# Fitting a minibinder to an F420-dependent oxidoreductase

The target was a PPOX class F420-dependent oxidoreductase from Micrococcales, possibly just one domain of the protein. Its binding site lay along a helical stretch with exposed nonpolar side chains and the loops nearby. The binder was an 87-residue helical miniprotein.

Target sequence: MTVQTFQALATEDFVLLTTFRRDGRAVPTPVWVAALDGRLVVSTPEGTGKLKRLAHTQRVTLQPCSRRGAPTPGTTVIEGIAEVSRDPEVRRAAEKRLLAKYRLQWRVVLLIERIVRQGRAKPRPVVIIDPTPAG

Starting binder: MSEEEFKKLLKENKKLIYEELDKPKNAKDFIEFVVQLGPAFLEMGMSEKDLRKEIKKYLKKYAKKYGLDPEKDFEKILERVAEELSQ

Computed backbone of the complex, before any changes:
């Protein structure tokens, strides 16, 4: 079994981000991640379930995964603490990192979202994730 | 989402697609953008058959602008899409 570091998560194509309901039920979703100032950042459209869950529970877990969310064999679950930022400067910085990492795929994702939303773009808050402190 | 739902949204929003297809500065960038659309359309539920049809349509529409050969560049794009799916 190979333990990967929190920082190594930033090099993964997809990370399985688990957020939690009030009753403690885990909700895993595959996400794109990038590094920003030693932290992990995720861009997600306003109104998504993960944002609703993070409004009351900041604990998250992270694990490398496939595009469809299948955990990468041989990896472990990493504990994290997430906060949500709607600060325009934070969003611009996070989007710059995501564009640099995912290139044209980032533009395609935004296009697909506009198509699904019939031409309207939604604001994309940034989920900022730190590792849970070890004792 | 079902293939039928996504195809309907594509049809209703084709202006958005063509606006993005019009942005590339040269043939290389245009081809790469179309290559990246492939996995995304399939992930939304589009069949391989319908994906090929959409790619041909985009090539036909933009061949003059980007100096493309719709037949030869079509095959190149399909090879690149297959590569992207295998990653």
């Amino acid at each position: 079994m190979t333990v990967q570091t929190f920082q190594a998560l930033a090099t993964e194509d997809f990370v399985l981000l688990t957020t939690f309901r009030r009753d403690g039920r885990a909700v895993p979703t595959p996400v794109w991640v990038a590094a920003l100032d030693g932290r992990l950042v995720v861009s997600t459209p306003e109104g998504t379930g993960k944002l609703k869950r993070l409004a009351h529970t900041q604990r998250v877990t992270l694990q490398p995964c496939s595009r469809r969310g299948a955990p990468t064999p041989g990896t472990t679950v990493i504990e994290g603490i997430a906060e949500v930022s709607r600060d325009p400067e934070v969003r611009r910085a996070a989007e710059k990192r995501l564009l640099a990492k995912y290139r044209l795929q980032w533009r395609v994702v935004l296009l697909i979202e506009r198509i699904v939303r019939q031409g309207r773009a939604k604001p994309r808050p940034v989920v900022i994730i730190d590792p849970t402190p070890a004792g | 989402m079902s293939e039928e739902e996504f195809k309907k949204l594509l049809k209703e929003n084709k202006k958005l697609i063509y606006e993005e297809l019009d942005k590339p500065k040269n043939a290389k960038d245009f081809i790469e953008f179309v290559v990246q659309l492939g996995p995304a359309f399939l992930e939304m539920g589009m069949s391989e058959k319908d994906l090929r049809k959409e790619i041909k349509k985009y090539l036909k529409k933009y061949a003059k602008k980007y100096g493309l050969d719709p037949e030869k560049d079509f095959e190149k794009i399909l090879e690149r899409v297959a590569e992207e799916l295998s990653q």

At the start, the binder's first helix lay against the target's Leu111 and Ile115, with salt bridges from Glu20 to the target's Arg107 and Arg114. Its second helix covered the target's Leu104, Val108 and Ile112, and Glu43 paired with the target's Arg67. Every structure and binding outcome here was predicted by computer, and none was measured.

## Trial 1: E84M

The E84M variant was predicted to engage the target about as strongly as the starting design, which remained the running best. In the binder's fourth helix, Glu84 had grazed the target's Gln105, and methionine merely grazed Arg67 instead.

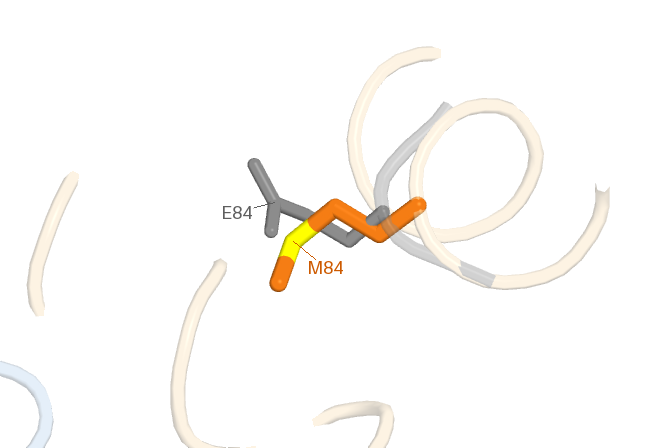
E84M with the old binder laid onto the new pose, old side chain gray and new orange; target residues, blue in these close-ups, are too distant to appear. Here and below, any dashes link polar atoms that lie close in one sampled model; the text goes by what most predictions agree on, which may be fewer bonds.

## Trial 2: N13Y/F33E/L37F

With N13Y/F33E/L37F in place, the binder appeared in modeling to fall far below the running best, with no reliable pose. The binder's Asn13 had hydrogen-bonded to the backbone of the target's Ile115, while Phe33 and Leu37 had rested on the target's Val108. Putting a charge against that nonpolar surface could have been costly, but no substitution could be singled out.

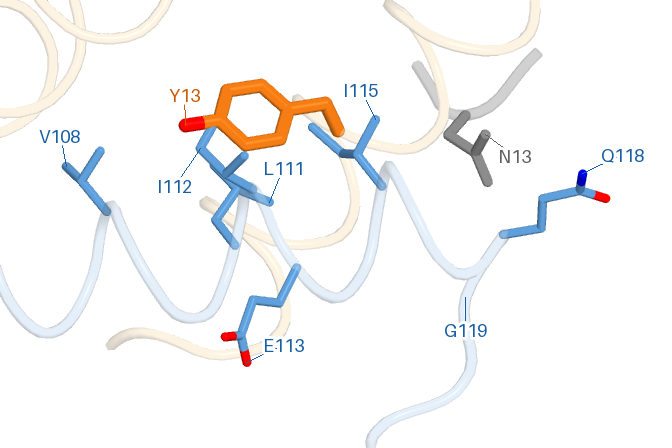
N13Y laid onto the earlier pose, near target residues including Ile112, Ile115 and Gln118.

## Trial 3: L10K/K23M

For predicted binding, L10K/K23M was severely detrimental, leaving the binder's placement uncertain. In its first helix, Leu10 had leaned on the target's Ile115, whereas Lys23 had only brushed Arg107. Trading a nonpolar contact for a charge was the likelier problem, though neither change was tested alone.

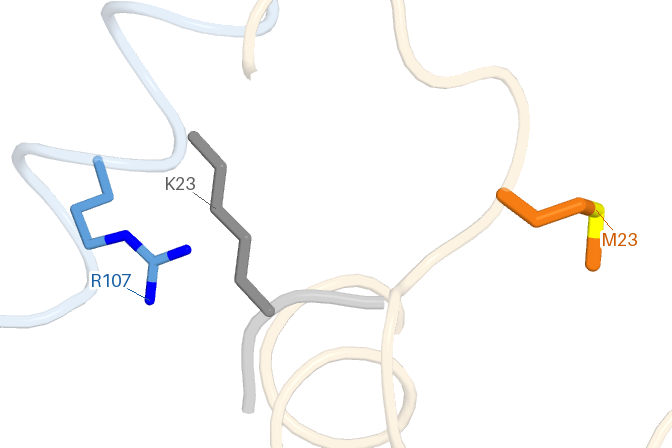
K23M laid onto the earlier pose, beside the target's Arg107.

## Trial 4: N13F

Modeling suggested that, upon N13F, the binder lost a great deal of affinity, and no dependable pose emerged. Phenylalanine cannot make the side-chain hydrogen bond that Asn13 had offered the target's Ile115 backbone. Its ring may also have been too bulky here, as may tyrosine's in trial 2.

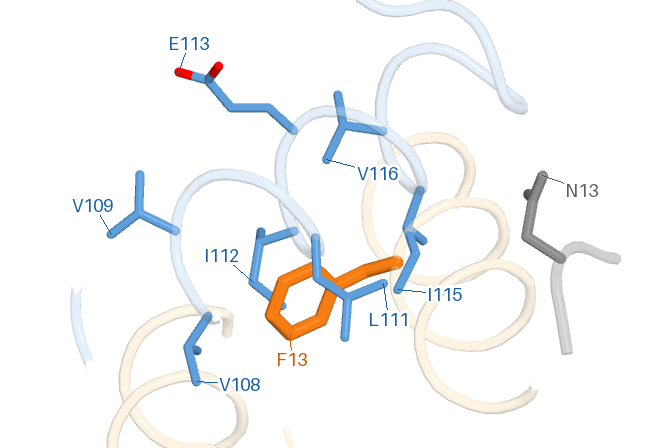
N13F laid onto the earlier pose, near target residues including Ile112, Ile115 and Val116.

## Trial 5: L37Y

The L37Y variant was predicted to engage the target less strongly than the running best, and its pose was uncertain. Leu37, in the binder's second helix, had sat against the target's Val108. A larger ring with a polar tip probably suited that spot poorly.

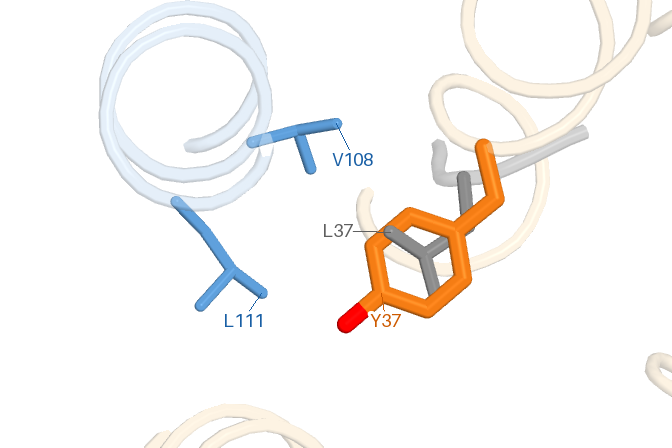
L37Y with the target's Val108 and Leu111.

## Trial 6: P24L

With P24L in place, the modeled binder appeared to outbind the running best by a wide margin, and replaced it. Pro24, in the loop after the binder's first helix, had made no lasting target contact, and leucine only skimmed the target's Leu104 and Arg107. Elsewhere, the binder's Ile17, Asp29 and Gln36 gained contacts with the target's Leu111, Leu104 and Val108, respectively. Removing the rigid proline may have let both helices settle more closely.

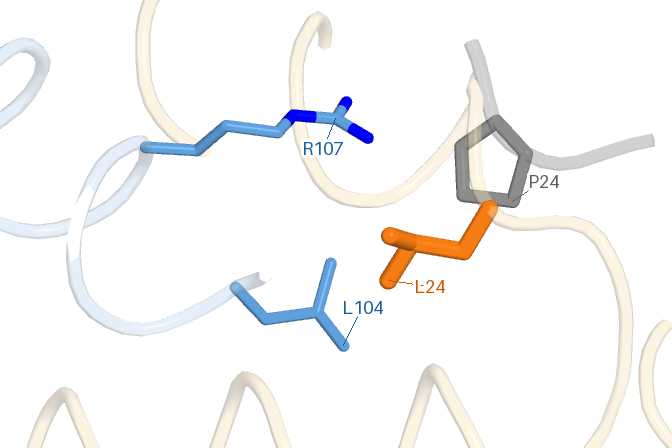
P24L with the target's Leu104 and Arg107.

## Trial 7: Q36N/A40H

As far as predicted binding went, Q36N/A40H was neutral and was not kept. In the binder's second helix, Asn36 still touched the target's Gln105 and Val108 but lacked glutamine's hydrogen bond to Gln105. His40 reached the target's Val108 as well as Ile112, while the binder's Leu16 and Met44 lost their contacts with Ile115 and Ile112. Gains and losses may have canceled.

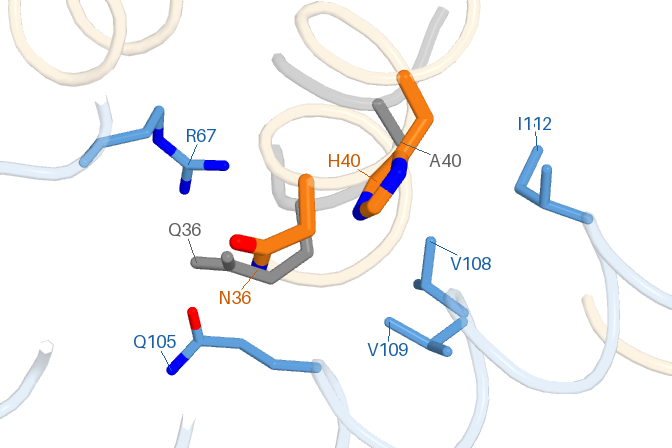
Q36N/A40H with target residues including Gln105, Val108 and Ile112.

## Trial 8: L9S/F33Y

Modeling suggested that, upon L9S/F33Y, the binder roughly retained its affinity, so the running best stood. The binder's Tyr33 preserved phenylalanine's contacts with the target's Leu104, Arg107, Val108 and Leu111, as a similar ring might. Ser9 gave up leucine's hold on the target's Val116 and Gln118 but hydrogen-bonded to the Ile115 backbone, perhaps in compensation.

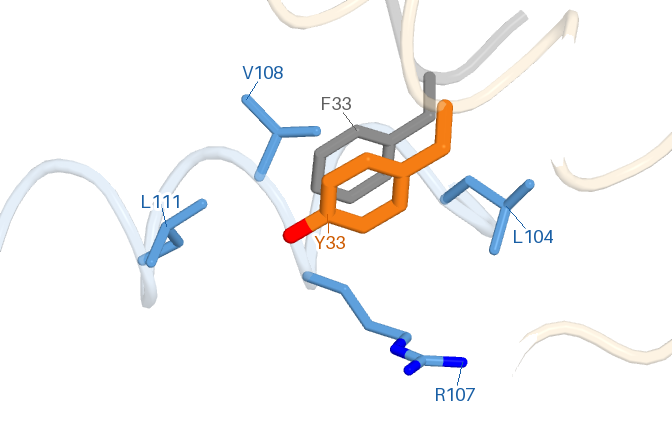
F33Y with the target's Leu104, Arg107, Val108 and Leu111.

## Trial 9: Q36S/P39V/Y58F

The Q36S/P39V/Y58F variant was predicted to engage the target more strongly than the running best, and all three substitutions were carried forward. The binder's Ser36 stayed against the target's Gln105 and Val108 without the hydrogen bond, Val39 touched Arg67 more lightly than proline had, and position 58 remained off the interface. These contacts did not explain the gain. Removing a proline may have steadied the second helix, but that change was not isolated.

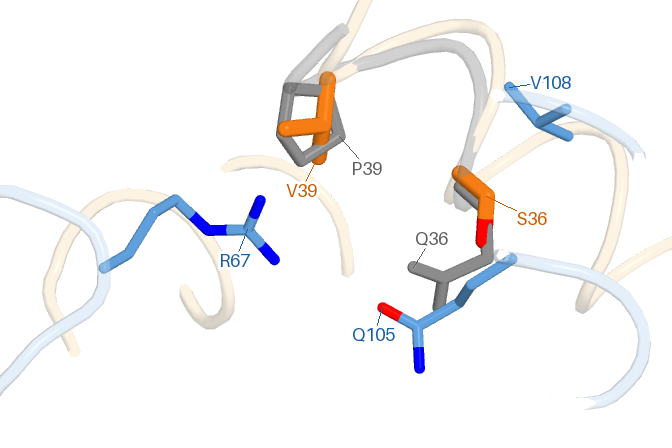
Q36S/P39V with the target's Arg67, Gln105 and Val108.

## Trial 10: E43Y

With E43Y in place, the binder appeared in modeling to underperform the running best. Glu43, in its second helix, had formed a salt bridge with the target's Arg67, and tyrosine found no lasting partner. The lost charge pair was the likely cause.

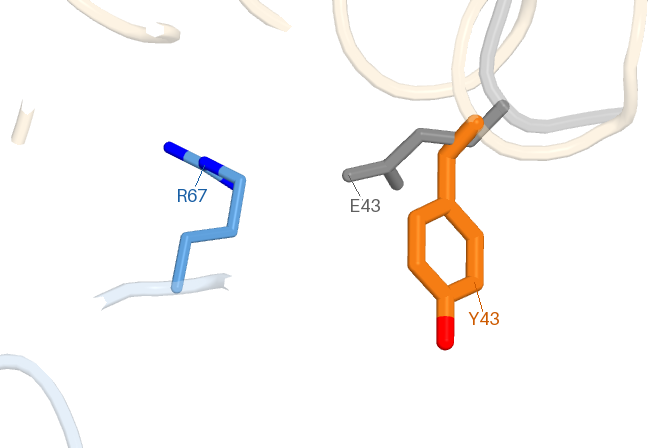
E43Y with the target's Arg67.

## Trial 11: L37N/Q87S

For predicted binding, L37N/Q87S was strongly detrimental. The binder's Leu37 had lightly touched the target's Val108, Leu111 and Ile112, whereas asparagine pressed a polar amide against Val108. At the binder's C-terminus, Ser87 kept only a faint contact with the target's Ser66, losing those with Arg67 and Arg68. Either change could have contributed, though trial 5 had also pointed to a preference for leucine at 37.

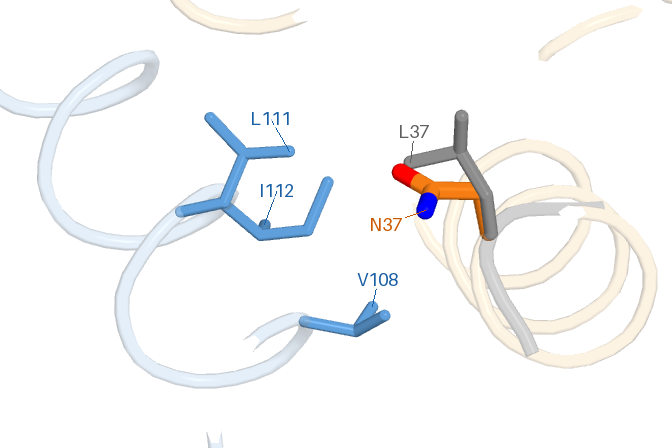
L37N with the target's Val108, Leu111 and Ile112.

## Trial 12: K14A/E84M

Modeling suggested that, upon K14A/E84M, the binder gained affinity, and this became the running best. Position 14, in its first helix, had no lasting target contact before or after. The binder's Met84 kept a backbone hydrogen bond to the target's Arg67 and traded glutamate's salt bridge with it for packing against Gln105. E84M had been neutral in trial 1, so the gain may have come from helix-friendly alanine, the altered background, or both.

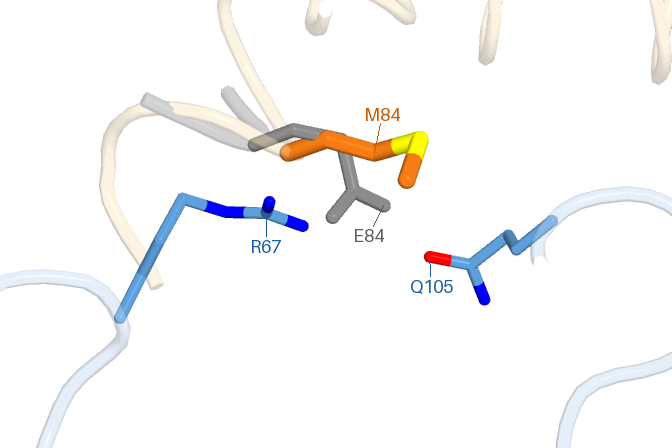
E84M with the target's Arg67 and Gln105.

## Trial 13: L24W

The L24W variant was predicted to engage the target far less strongly than the running best. Tryptophan in the binder's loop pressed more fully on the target's Leu104 and Arg107, but the binder's Leu9, Asp29 and Phe33 lost contact with Val116, Leu104 and Leu111, respectively. The large ring seemed to displace the helices that leucine had allowed to settle.

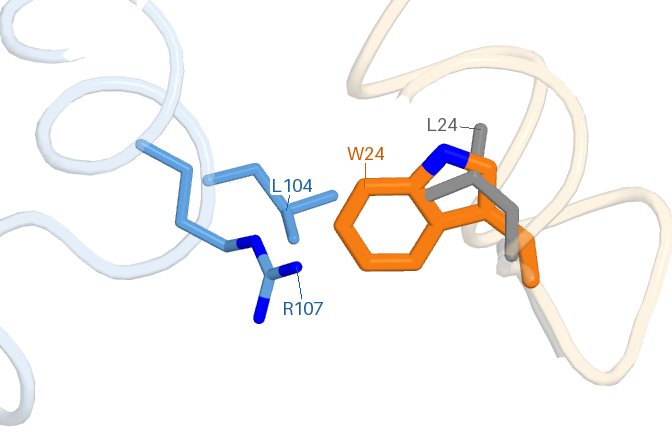
L24W with the target's Leu104 and Arg107.

## Trial 14: L9F/S36F

With L9F/S36F in place, the modeled binder appeared to trail the running best badly. Its residue 9 moved from the target's Val116 and Gln118 to Ile115, and Phe36 added a contact with Leu104. Meanwhile the binder's Met1, Leu10 and Leu16 lost their target contacts, suggesting that one or both rings had shifted the first helix.

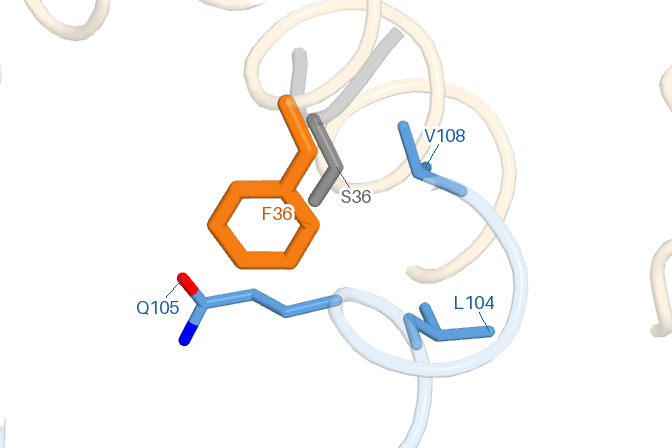
S36F with the target's Leu104, Gln105 and Val108.

## Trial 15: L9I/E20A

As far as predicted binding went, L9I/E20A was highly detrimental and yielded no trustworthy pose. The binder's Leu9 had met the target's Val116 and Gln118, while Glu20 had paired with Arg107 and lain against Leu111. Alanine cannot form that salt bridge, a plausible cause, though isoleucine's different branching may also have mattered.

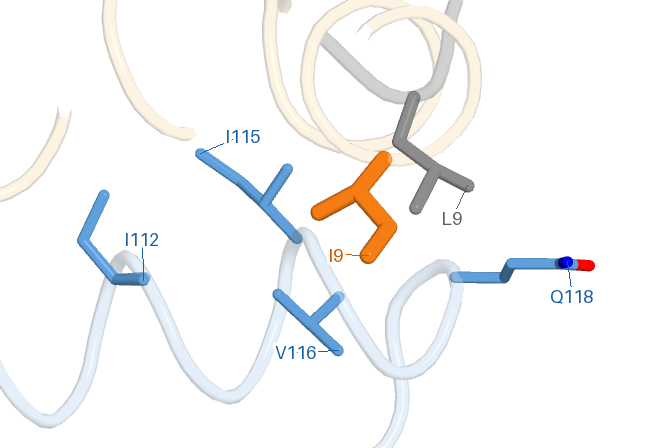
L9I laid onto the earlier pose, near the target's Ile112, Ile115, Val116 and Gln118.

## Trial 16: I17T

Modeling suggested that, upon I17T, the binder held about the same affinity, and the substitution was not kept. Ile17 had rested on the target's Ile115, and the smaller threonine only brushed it and Leu111. The binder's Leu16 took up contact with Ile115 as Leu10 let go, so neighbors may have absorbed the change.

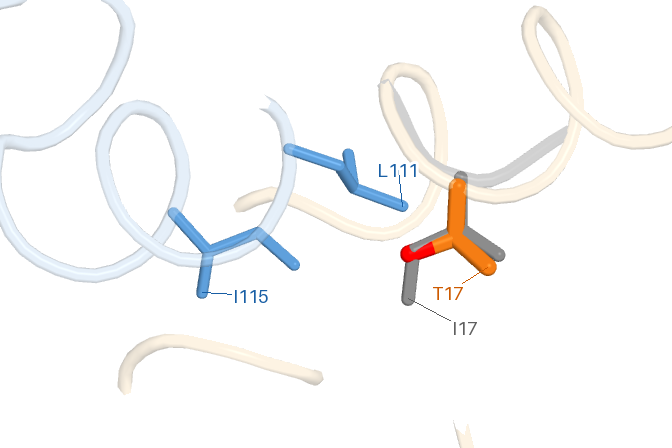
I17T with the target's Leu111 and Ile115.

## Trial 17: A14K/E32K/F33A

The A14K/E32K/F33A variant was predicted to engage the target much less strongly than the running best, with no reliable pose. Alanine removed the binder ring that had covered the target's Leu104, Val108 and Leu111. Lys32 reversed a charge beside the target's Leu104, in an arginine-rich region, and Lys14 undid an earlier substitution away from the interface. Their effects could not be separated.

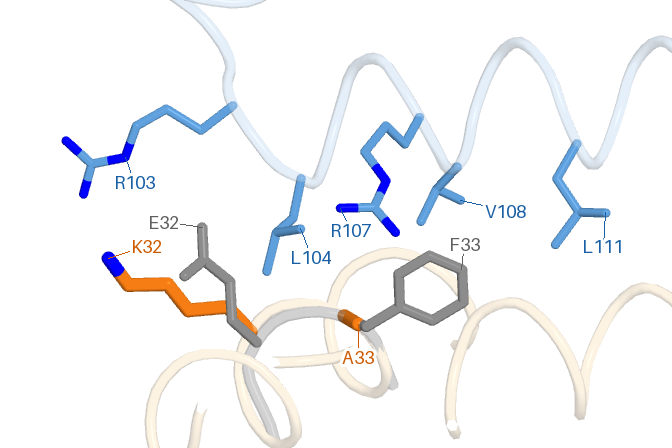
E32K/F33A with target residues including Arg103, Leu104, Val108 and Leu111.

## Trial 18: L10V/D29N/V39F

With L10V/D29N/V39F in place, the binder appeared in modeling to fall far short of the running best. Its shorter Val10 hardly reached the target's Ile115, while Asn29 and Phe39 stayed on Leu104 and Arg67. The binder's Glu20 and Glu43 lost their salt bridges, and Met84 its backbone hydrogen bond. Those losses probably mattered, whichever substitution triggered them.

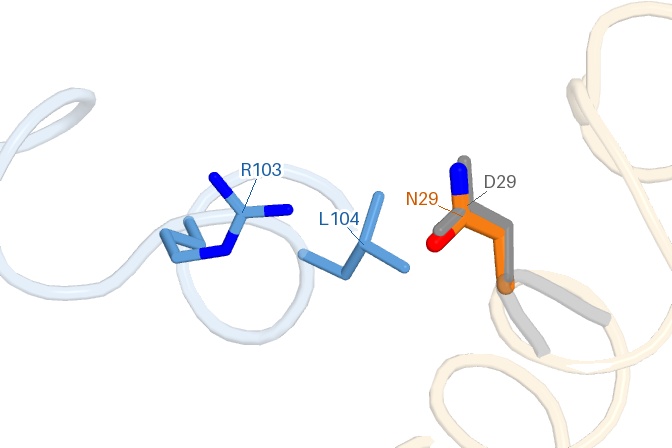
D29N with the target's Arg103 and Leu104.

## What this target wants

The best design came from trial 12 and carried K14A/P24L/Q36S/P39V/Y58F/E84M. It was predicted to bind far better than the start, with a confidently modeled interface.

Final binder: MSEEEFKKLLKENAKLIYEELDKLKNAKDFIEFVVSLGVAFLEMGMSEKDLRKEIKKFLKKYAKKYGLDPEKDFEKILERVAEMLSQ

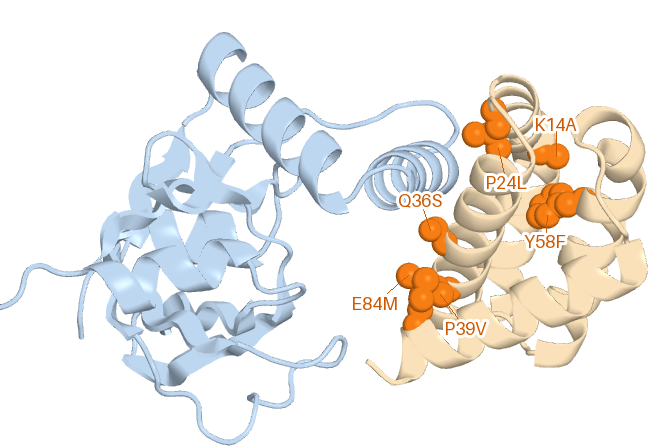
The final complex, target pale blue and binder pale orange, with side chains that differ from the start as orange spheres.

The predictions favored nonpolar cover for the target's helix from Leu104 to Val116: an aromatic ring at binder position 33 and leucines at 10 and 37, although the evidence for 10 and 33 came from combined substitutions. They also favored asparagine at 13 beside the target's Ile115, and glutamates at 43 and probably 20 to pair with its Arg67 and Arg107. In the binder's loop, leucine at 24 was preferred to both proline and tryptophan, while position 17 tolerated threonine and 36 accepted small polar residues.

The modeled outcomes argued against large rings at binder positions 13, 24 and 37, and more tentatively at 9, 36 and 39. They also discouraged breaking the glutamate salt bridges or placing charges against the nonpolar surface. Extra contact at one position was a poor trade when the rest of the interface loosened.